# Minibinder replacements against a MarR-family regulator

The site on this MarR-family DNA-binding transcriptional regulator from Pseudomonadota posed a mixed chemical problem. Nonpolar side chains lay among charged groups and exposed backbone, so a helical minibinder had to cover greasy surface without stranding polar atoms.

Target: MEAFFFGYQAFTAKPDEMLARRGLSRVHHRILFFIARYPGLSVKELLGYLGVSKQALSTPLRQLVEMRLVQSVTAEDDKRKRLLGFTAEGAKLEQALRREQARILQRVFAETGEQAVEGWLAVNRALSAGRLAGGEED

Starting binder: NKLFEEFRKLGKEAYERRDDPEFVHEFFMEVANEVTKYLPKDGSPEQTRLMRLIYKVRKLLKAKKATPEDIEEFWSLIGELIKKAQ

A model of the two together, with the target as the first chain:
Amino acid sequence: MEAFFFGYQAFTAKPDEMLARRGLSRVHHRILFFIARYPGLSVKELLGYLGVSKQALSTPLRQLVEMRLVQSVTAEDDKRKRLLGFTAEGAKLEQALRREQARILQRVFAETGEQAVEGWLAVNRALSAGRLAGGEED
Amino acid sequence: NKLFEEFRKLGKEAYERRDDPEFVHEFFMEVANEVTKYLPKDGSPEQTRLMRLIYKVRKLLKAKKATPEDIEEFWSLIGELIKKAQ
């Protein structure tokens, strides 16, 4: 249990610093992650992935839009539904965050070897089974 | 160029396995995720069209109501956007 907790802290430390310089926190990073993973993600689907209330999402999402990191457009078939995407600056920020996380993983993978990486992948896939596939439906 | 040909190869595989809705859904999300990395500008009409089309196709596929025409519309837009990004 300790290894998972401390590994996560180390994995997110640099991205957290980069976000903090912009007044942003871990919830903003989670929003950016899902927008990157699911192009055209609706706000309702995002709520489902984050597992938070509409009220808890409202402020951090609005901040990202006001800072011009995230943009929204209405769906063609329902103007009450908003679809989320990056601006150019938001995409640059998400790529920079992802690059830092990739850099630490590449270093650690080289140090621990291929068998450890395969084991780590297997454990994480088992832990996440069913949770990342289930976005909320509109 | 090489990215465009790679997506066409994957599209052929997805069409061949179109009767497996879970496979097709995951495939389209992966393709869409890769294409948005090459969009030239935020707020562009092209980005808006892509976002709306991805959402539409994802919903139709999940509901098992996507037609061959919906799939062709998706690939046509992907090809158009990749050409413009080059």

All structures and effects described here were computed, and none was measured. Each design was made from the incumbent, the best binder up to that point, and compared with it.

## Met29Leu and Arg58Lys

Binder Met29 rested on target Tyr38, while binder Arg58 formed a salt bridge with target Glu45 and a hydrogen bond to the Gly40 backbone. Against the incumbent, the pair was predicted to leave a poorer binder. No reliable pose emerged, and neither replacement could be blamed alone.

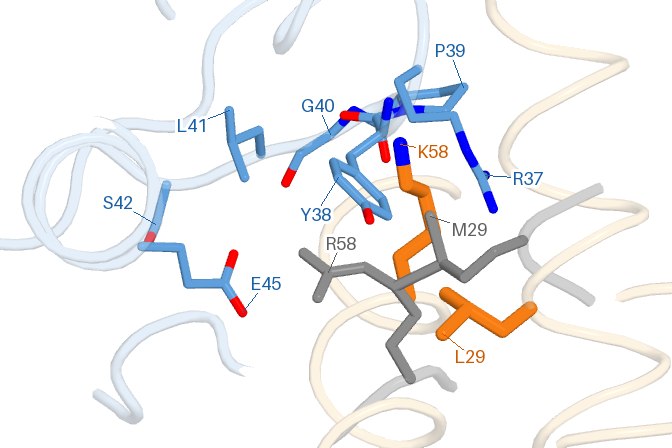
Arg58Lys and Met29Leu laid onto the earlier pose near target Tyr38, Gly40 and Glu45, with old side chains gray, new ones orange and target residues blue. Throughout, dashed lines are the polar contacts of just the one model drawn; the discussion ignores those that don't recur across predictions.

## Gly43Asp

The backbone of binder Gly43, in a loop, hydrogen-bonded to target Gln71. In the Gly43Asp variant, predicted recognition was about equal to the incumbent's. Asp43 touched target Thr87 instead, apparently an even trade, and was not kept.

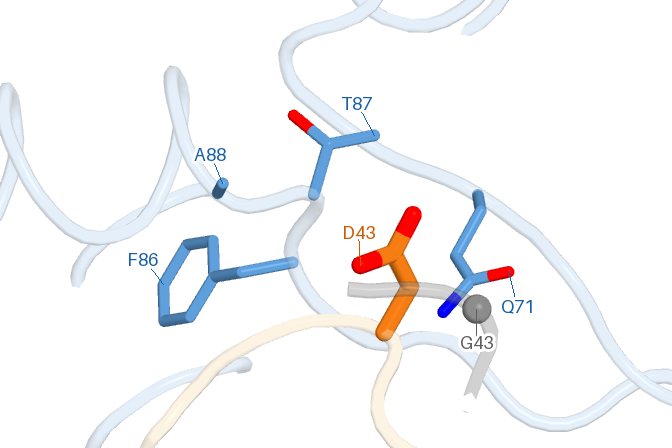
Gly43Asp with target Gln71 and Thr87.

## Met29Arg and Met51Ile

Binder Met29 lay against target Tyr38, and binder Met51, in helix 3, covered target Leu83, Leu84 and Gly85. The complex bearing both replacements was likely far tighter, and this design became the incumbent.

Arg29 lay along target Ala36 and Arg98, despite the like charge, and Ile51 met target Gln71, Val73, Leu83 and Gly85. Binder Phe28, Asn33 and Thr36 gained contacts with target Pro39, Ala91 and Ala88, respectively, while binder Arg58 lost its bond to target Gly40. Branched isoleucine may have suited the strand surface while helix 2 settled more broadly, but the contributions were not separated.

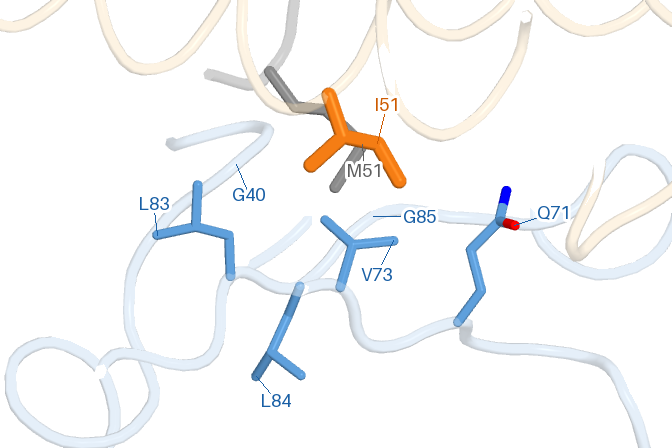
Met51Ile with target Gln71, Val73, Leu83 and Gly85.

## His25Asn

Binder His25, in helix 2, leaned on target Arg37 and Tyr38. His25Asn was predicted to weaken binding. Asn25 retained only Tyr38, and binder Asn33 lost target Ala91. The small amide probably could not span what the imidazole ring had covered.

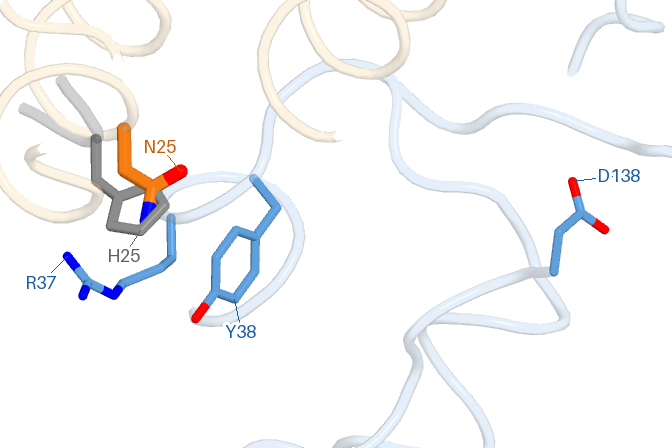
His25Asn with target Arg37 and Tyr38.

## Tyr55Leu

Binder Tyr55, in helix 3, covered target Gly40 and Leu83 and hydrogen-bonded to Lys81. In the Tyr55Leu variant, modelled recognition was far poorer, with no trustworthy pose. Leucine lacks both the flat ring and the hydroxyl, so hydrophobicity alone seemed insufficient here.

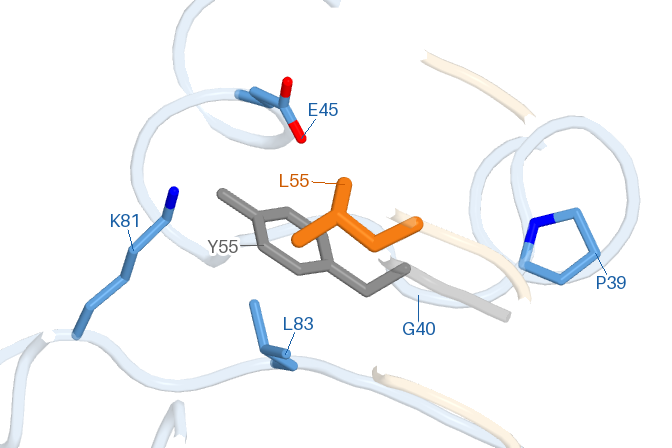
Tyr55Leu with target Gly40, Lys81 and Leu83.

## Asp19Asn and Arg29Met

Binder Asp19, in a loop, had no lasting target contact, while binder Arg29 adjoined target Ala36 and Arg98. The complex with both replacements was likely far looser than with the incumbent.

Asn19 stayed clear, and Met29 only grazed target Arg37 and Pro39. The contacts gained earlier by binder Phe28, Asn33 and Thr36 vanished, and binder Arg58 regained target Gly40. Because Ile51 was still present, this suggested that Arg29 supported the seating of helix 2, although an effect of Asp19Asn could not be excluded.

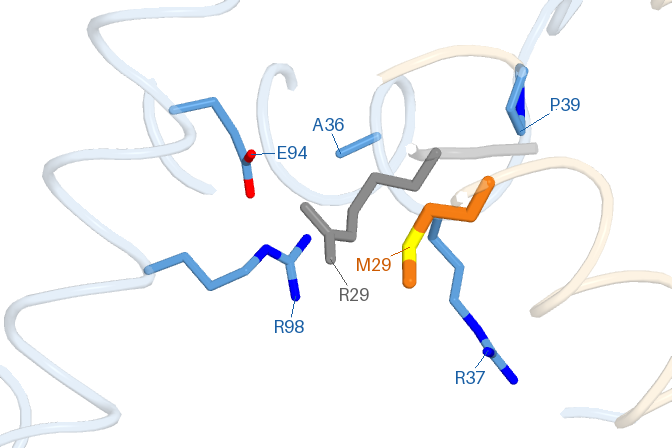
Arg29Met with target Ala36, Arg37, Pro39 and Arg98.

## Pro40Glu

Binder Pro40 sat in the loop after helix 2, without a consistent partner on the target. Pro40Glu was predicted to leave a better binder and was carried forward.

Glu40 merely brushed target Ala88. However, binder Asn33 reached target Phe86 and binder Lys37 reached target Ala91 and Lys92, while binder Thr36 left target Ala88. Removing proline's backbone constraint may have let the end of the helix settle closer.

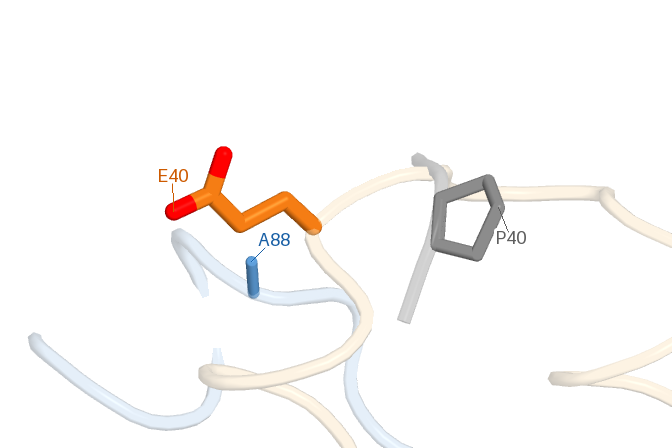
Pro40Glu near target Ala88, with the old binder laid onto the new pose.

## Tyr55Glu and Lys62Ala

Binder Tyr55 contacted target Gly40, Lys81 and Leu83. Binder Lys62 lay against target Glu137 and Asp138 and hydrogen-bonded to the backbone of Glu136 and Glu137. In this variant, predicted recognition was far poorer, and no dependable pose was found. Losing the ring again was a plausible cause, but so was removing a positive charge beside the target's acidic tail.

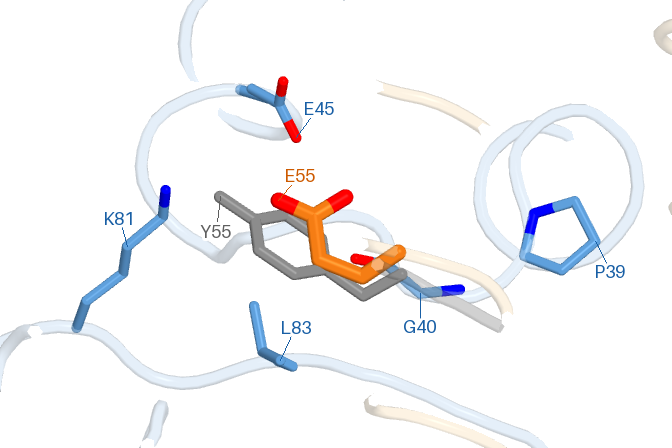
Tyr55Glu with target Gly40, Lys81 and Leu83.

## Arg58Gln

Binder Arg58, in helix 3, now touched target Tyr38, hydrogen-bonded to the Pro39 backbone and paired with Glu45. The complex bearing Arg58Gln was likely looser. Gln58 kept only the backbone bond, presumably because a shorter, neutral side chain could neither form the salt bridge nor cover Tyr38.

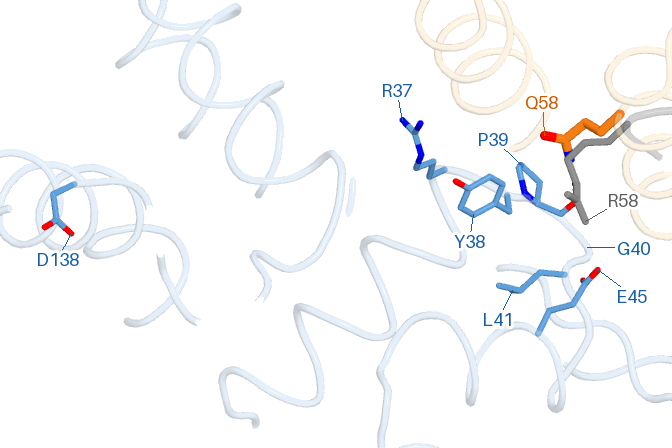
Arg58Gln with target Tyr38, Pro39 and Glu45.

## Phe4Leu and Leu61Phe

Neither binder Phe4, in helix 1, nor binder Leu61, in helix 3, engaged the target consistently. The pair was predicted to improve binding and entered the incumbent.

Both new side chains also stayed off the target, and the only new feature was binder Arg52 approaching the like-charged target Lys79. The contacts did not explain the gain, though altered packing within the binder was one possibility.

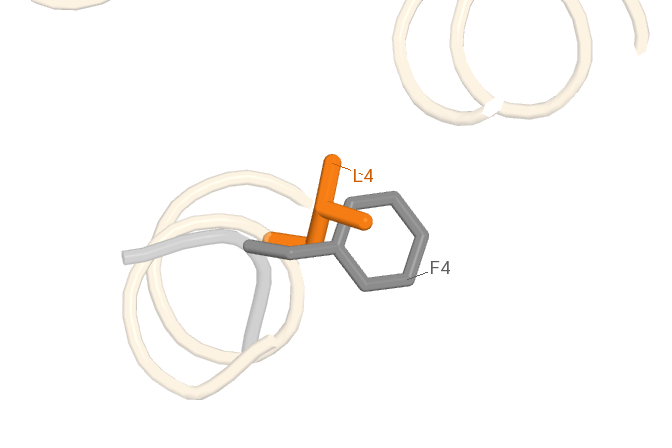
Phe4Leu, with no target residue close enough to be drawn.

## His25Asn and Thr36Ala

Binder His25 touched target Arg37 and Tyr38 and now also hydrogen-bonded to the Arg37 backbone. Binder Thr36, in helix 2, rested on target Thr87. In the double variant, computed recognition was far poorer.

Asn25 again held only Tyr38, Ala36 lost contact, and binder Asn33 let go of target Phe86, Ala91 and Glu94. Shrinking side chains at both ends of the helix's contact face may have loosened its middle.

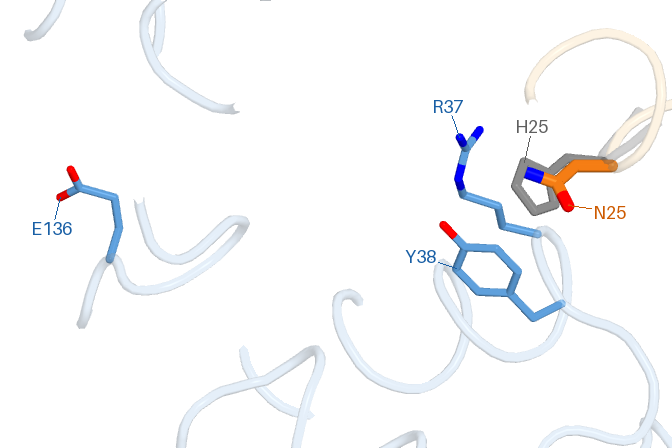
His25Asn with target Arg37 and Tyr38.

## Pro21Glu and Leu50Arg

Binder Pro21, in helix 2, and Leu50, in helix 3, had no regular target partners. The complex bearing these replacements was likely far looser.

Glu21 remained clear. Arg50 hydrogen-bonded to the backbone of target Phe86, and binder Thr36 regained target Ala88, but binder Asn33 lost target Phe86, Ala91 and Glu94. The long, charged arginine may have made its bond by displacing helix 2, although it was not tried alone.

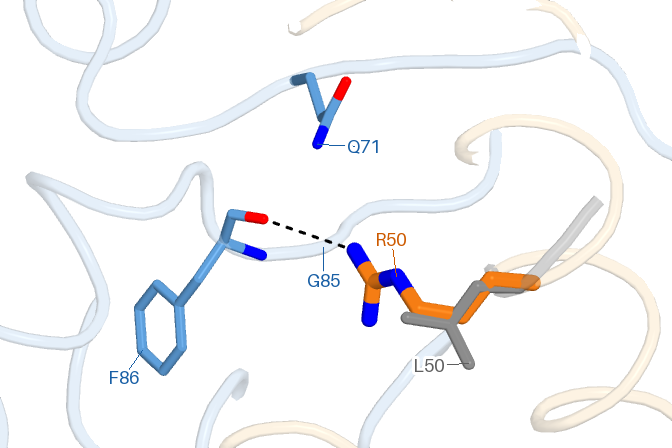
Leu50Arg with target Gln71, Gly85 and Phe86.

## Pro21Glu and Thr36Ala

Binder Pro21 stood off the target, while binder Thr36 touched target Thr87. Against the incumbent, the pair was predicted to leave binding essentially unchanged, and it was not kept.

Glu21 found no partner, and Ala36 skimmed target Phe86, Thr87 and Ala88. Binder Gln47 gained a hydrogen bond to target Gln71, binder Lys56 paired with target Glu76, and binder Arg52 left target Lys79. These shifts may have offset the smaller side chain. The tolerance of Glu21 here pointed toward Leu50Arg as the previous design's problem.

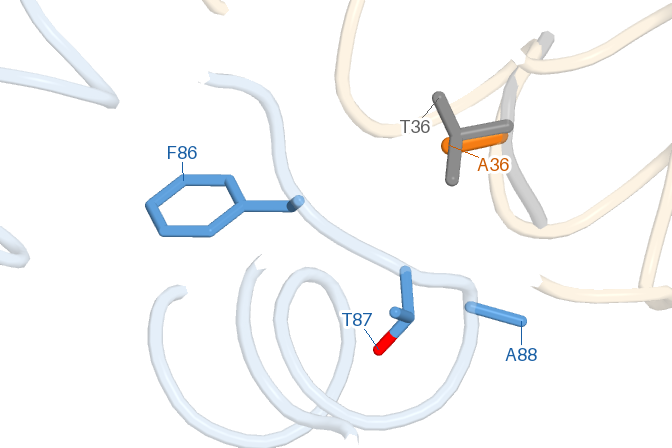
Thr36Ala with target Phe86, Thr87 and Ala88.

## Arg58Tyr

Binder Arg58 linked target Tyr38, Pro39 and Glu45. In the Arg58Tyr variant, predicted recognition was far poorer.

Tyr58 still touched Tyr38 but made neither the backbone bond nor the salt bridge. New hydrogen bonds from binder His25 to target Arg37 and from binder Gln47 to target Gln71 apparently did not compensate. With the glutamine result, this suggested that the position needed both charge and hydrogen bonding.

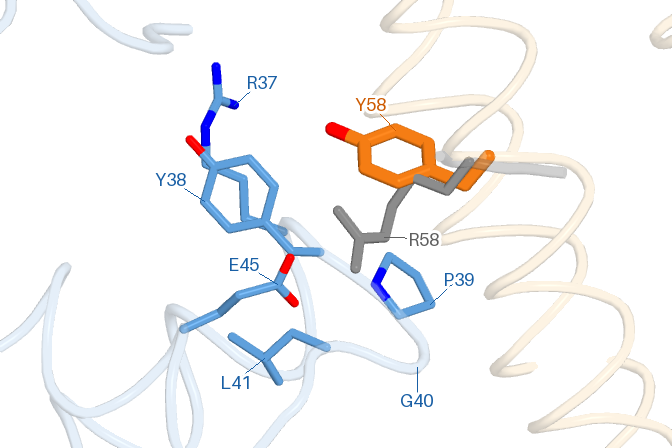
Arg58Tyr with target Tyr38, Pro39 and Glu45.

## Gln47His and Leu50Arg

Binder Gln47, in helix 3, lightly touched target Gln71, and binder Leu50 had no persistent target contact. The complex with both replacements was likely far looser, and its pose could not be assigned with confidence. Arg50 again fell under suspicion, but histidine's share was unknown.

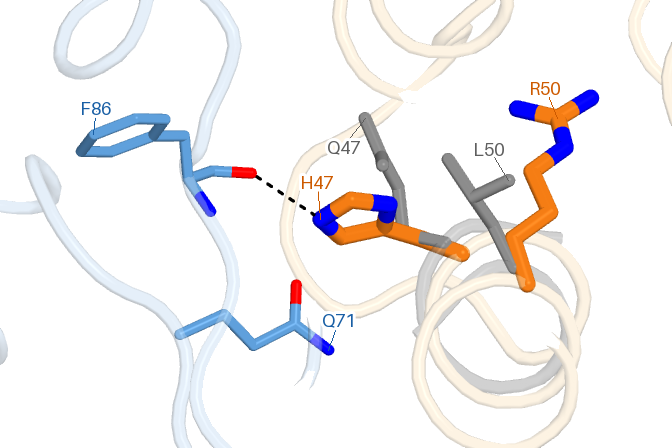
Gln47His and Leu50Arg with target Gln71 and Phe86.

## Lys9Arg and Thr36Ala

Binder Lys9, in helix 1, lay away from the interface, and binder Thr36 met target Thr87. The pair was predicted to leave a poorer binder. Neither new residue held the target. Losing the Thr87 contact may have mattered, though alanine had been tolerated alongside Pro21Glu and Lys9Arg was never isolated.

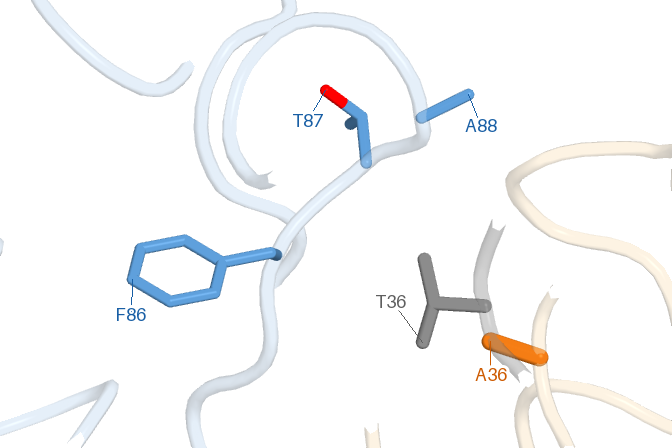
Thr36Ala with target Phe86, Thr87 and Ala88.

## What the predictions favored

The best design carried Phe4Leu, Met29Arg, Pro40Glu, Met51Ile and Leu61Phe. It was predicted to bind far better than the starting binder, with a confidently modelled interface.

Final binder: NKLLEEFRKLGKEAYERRDDPEFVHEFFREVANEVTKYLEKDGSPEQTRLIRLIYKVRKLFKAKKATPEDIEEFWSLIGELIKKAQ

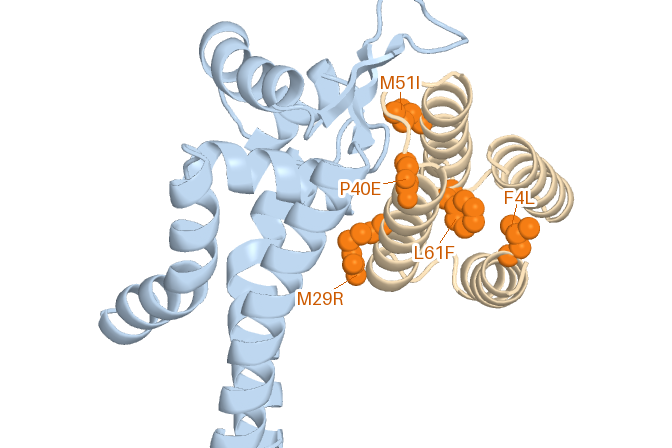
The final complex, with the target pale blue, the binder pale orange and the changed side chains as orange spheres.

Binder helices 2 and 3 carried the interface. On helix 2, the predictions favored the ring of His25 against target Arg37 and Tyr38, and designs with long Arg29 beside target Ala36 and Arg98, despite the like charge. Polar binder Asn33, near target Phe86, Ala91 and Glu94, was never replaced, but losing its contacts repeatedly accompanied weaker predicted binding. In the following loop, glutamate was favored over proline at binder position 40.

On helix 3, they favored aromatic, hydrogen-bonding Tyr55 by target Leu83 and Lys81, and positively charged Arg58 reaching target Glu45 and the Pro39 backbone. Nonpolar Ile51 covered the target's strands, though its benefit was seen only together with Arg29.

The predictions argued against asparagine at binder position 25, giving up the tyrosine at 55 and neutral residues at 58. Less directly, they disfavored arginine at 50, and no design with alanine at 36 came out ahead.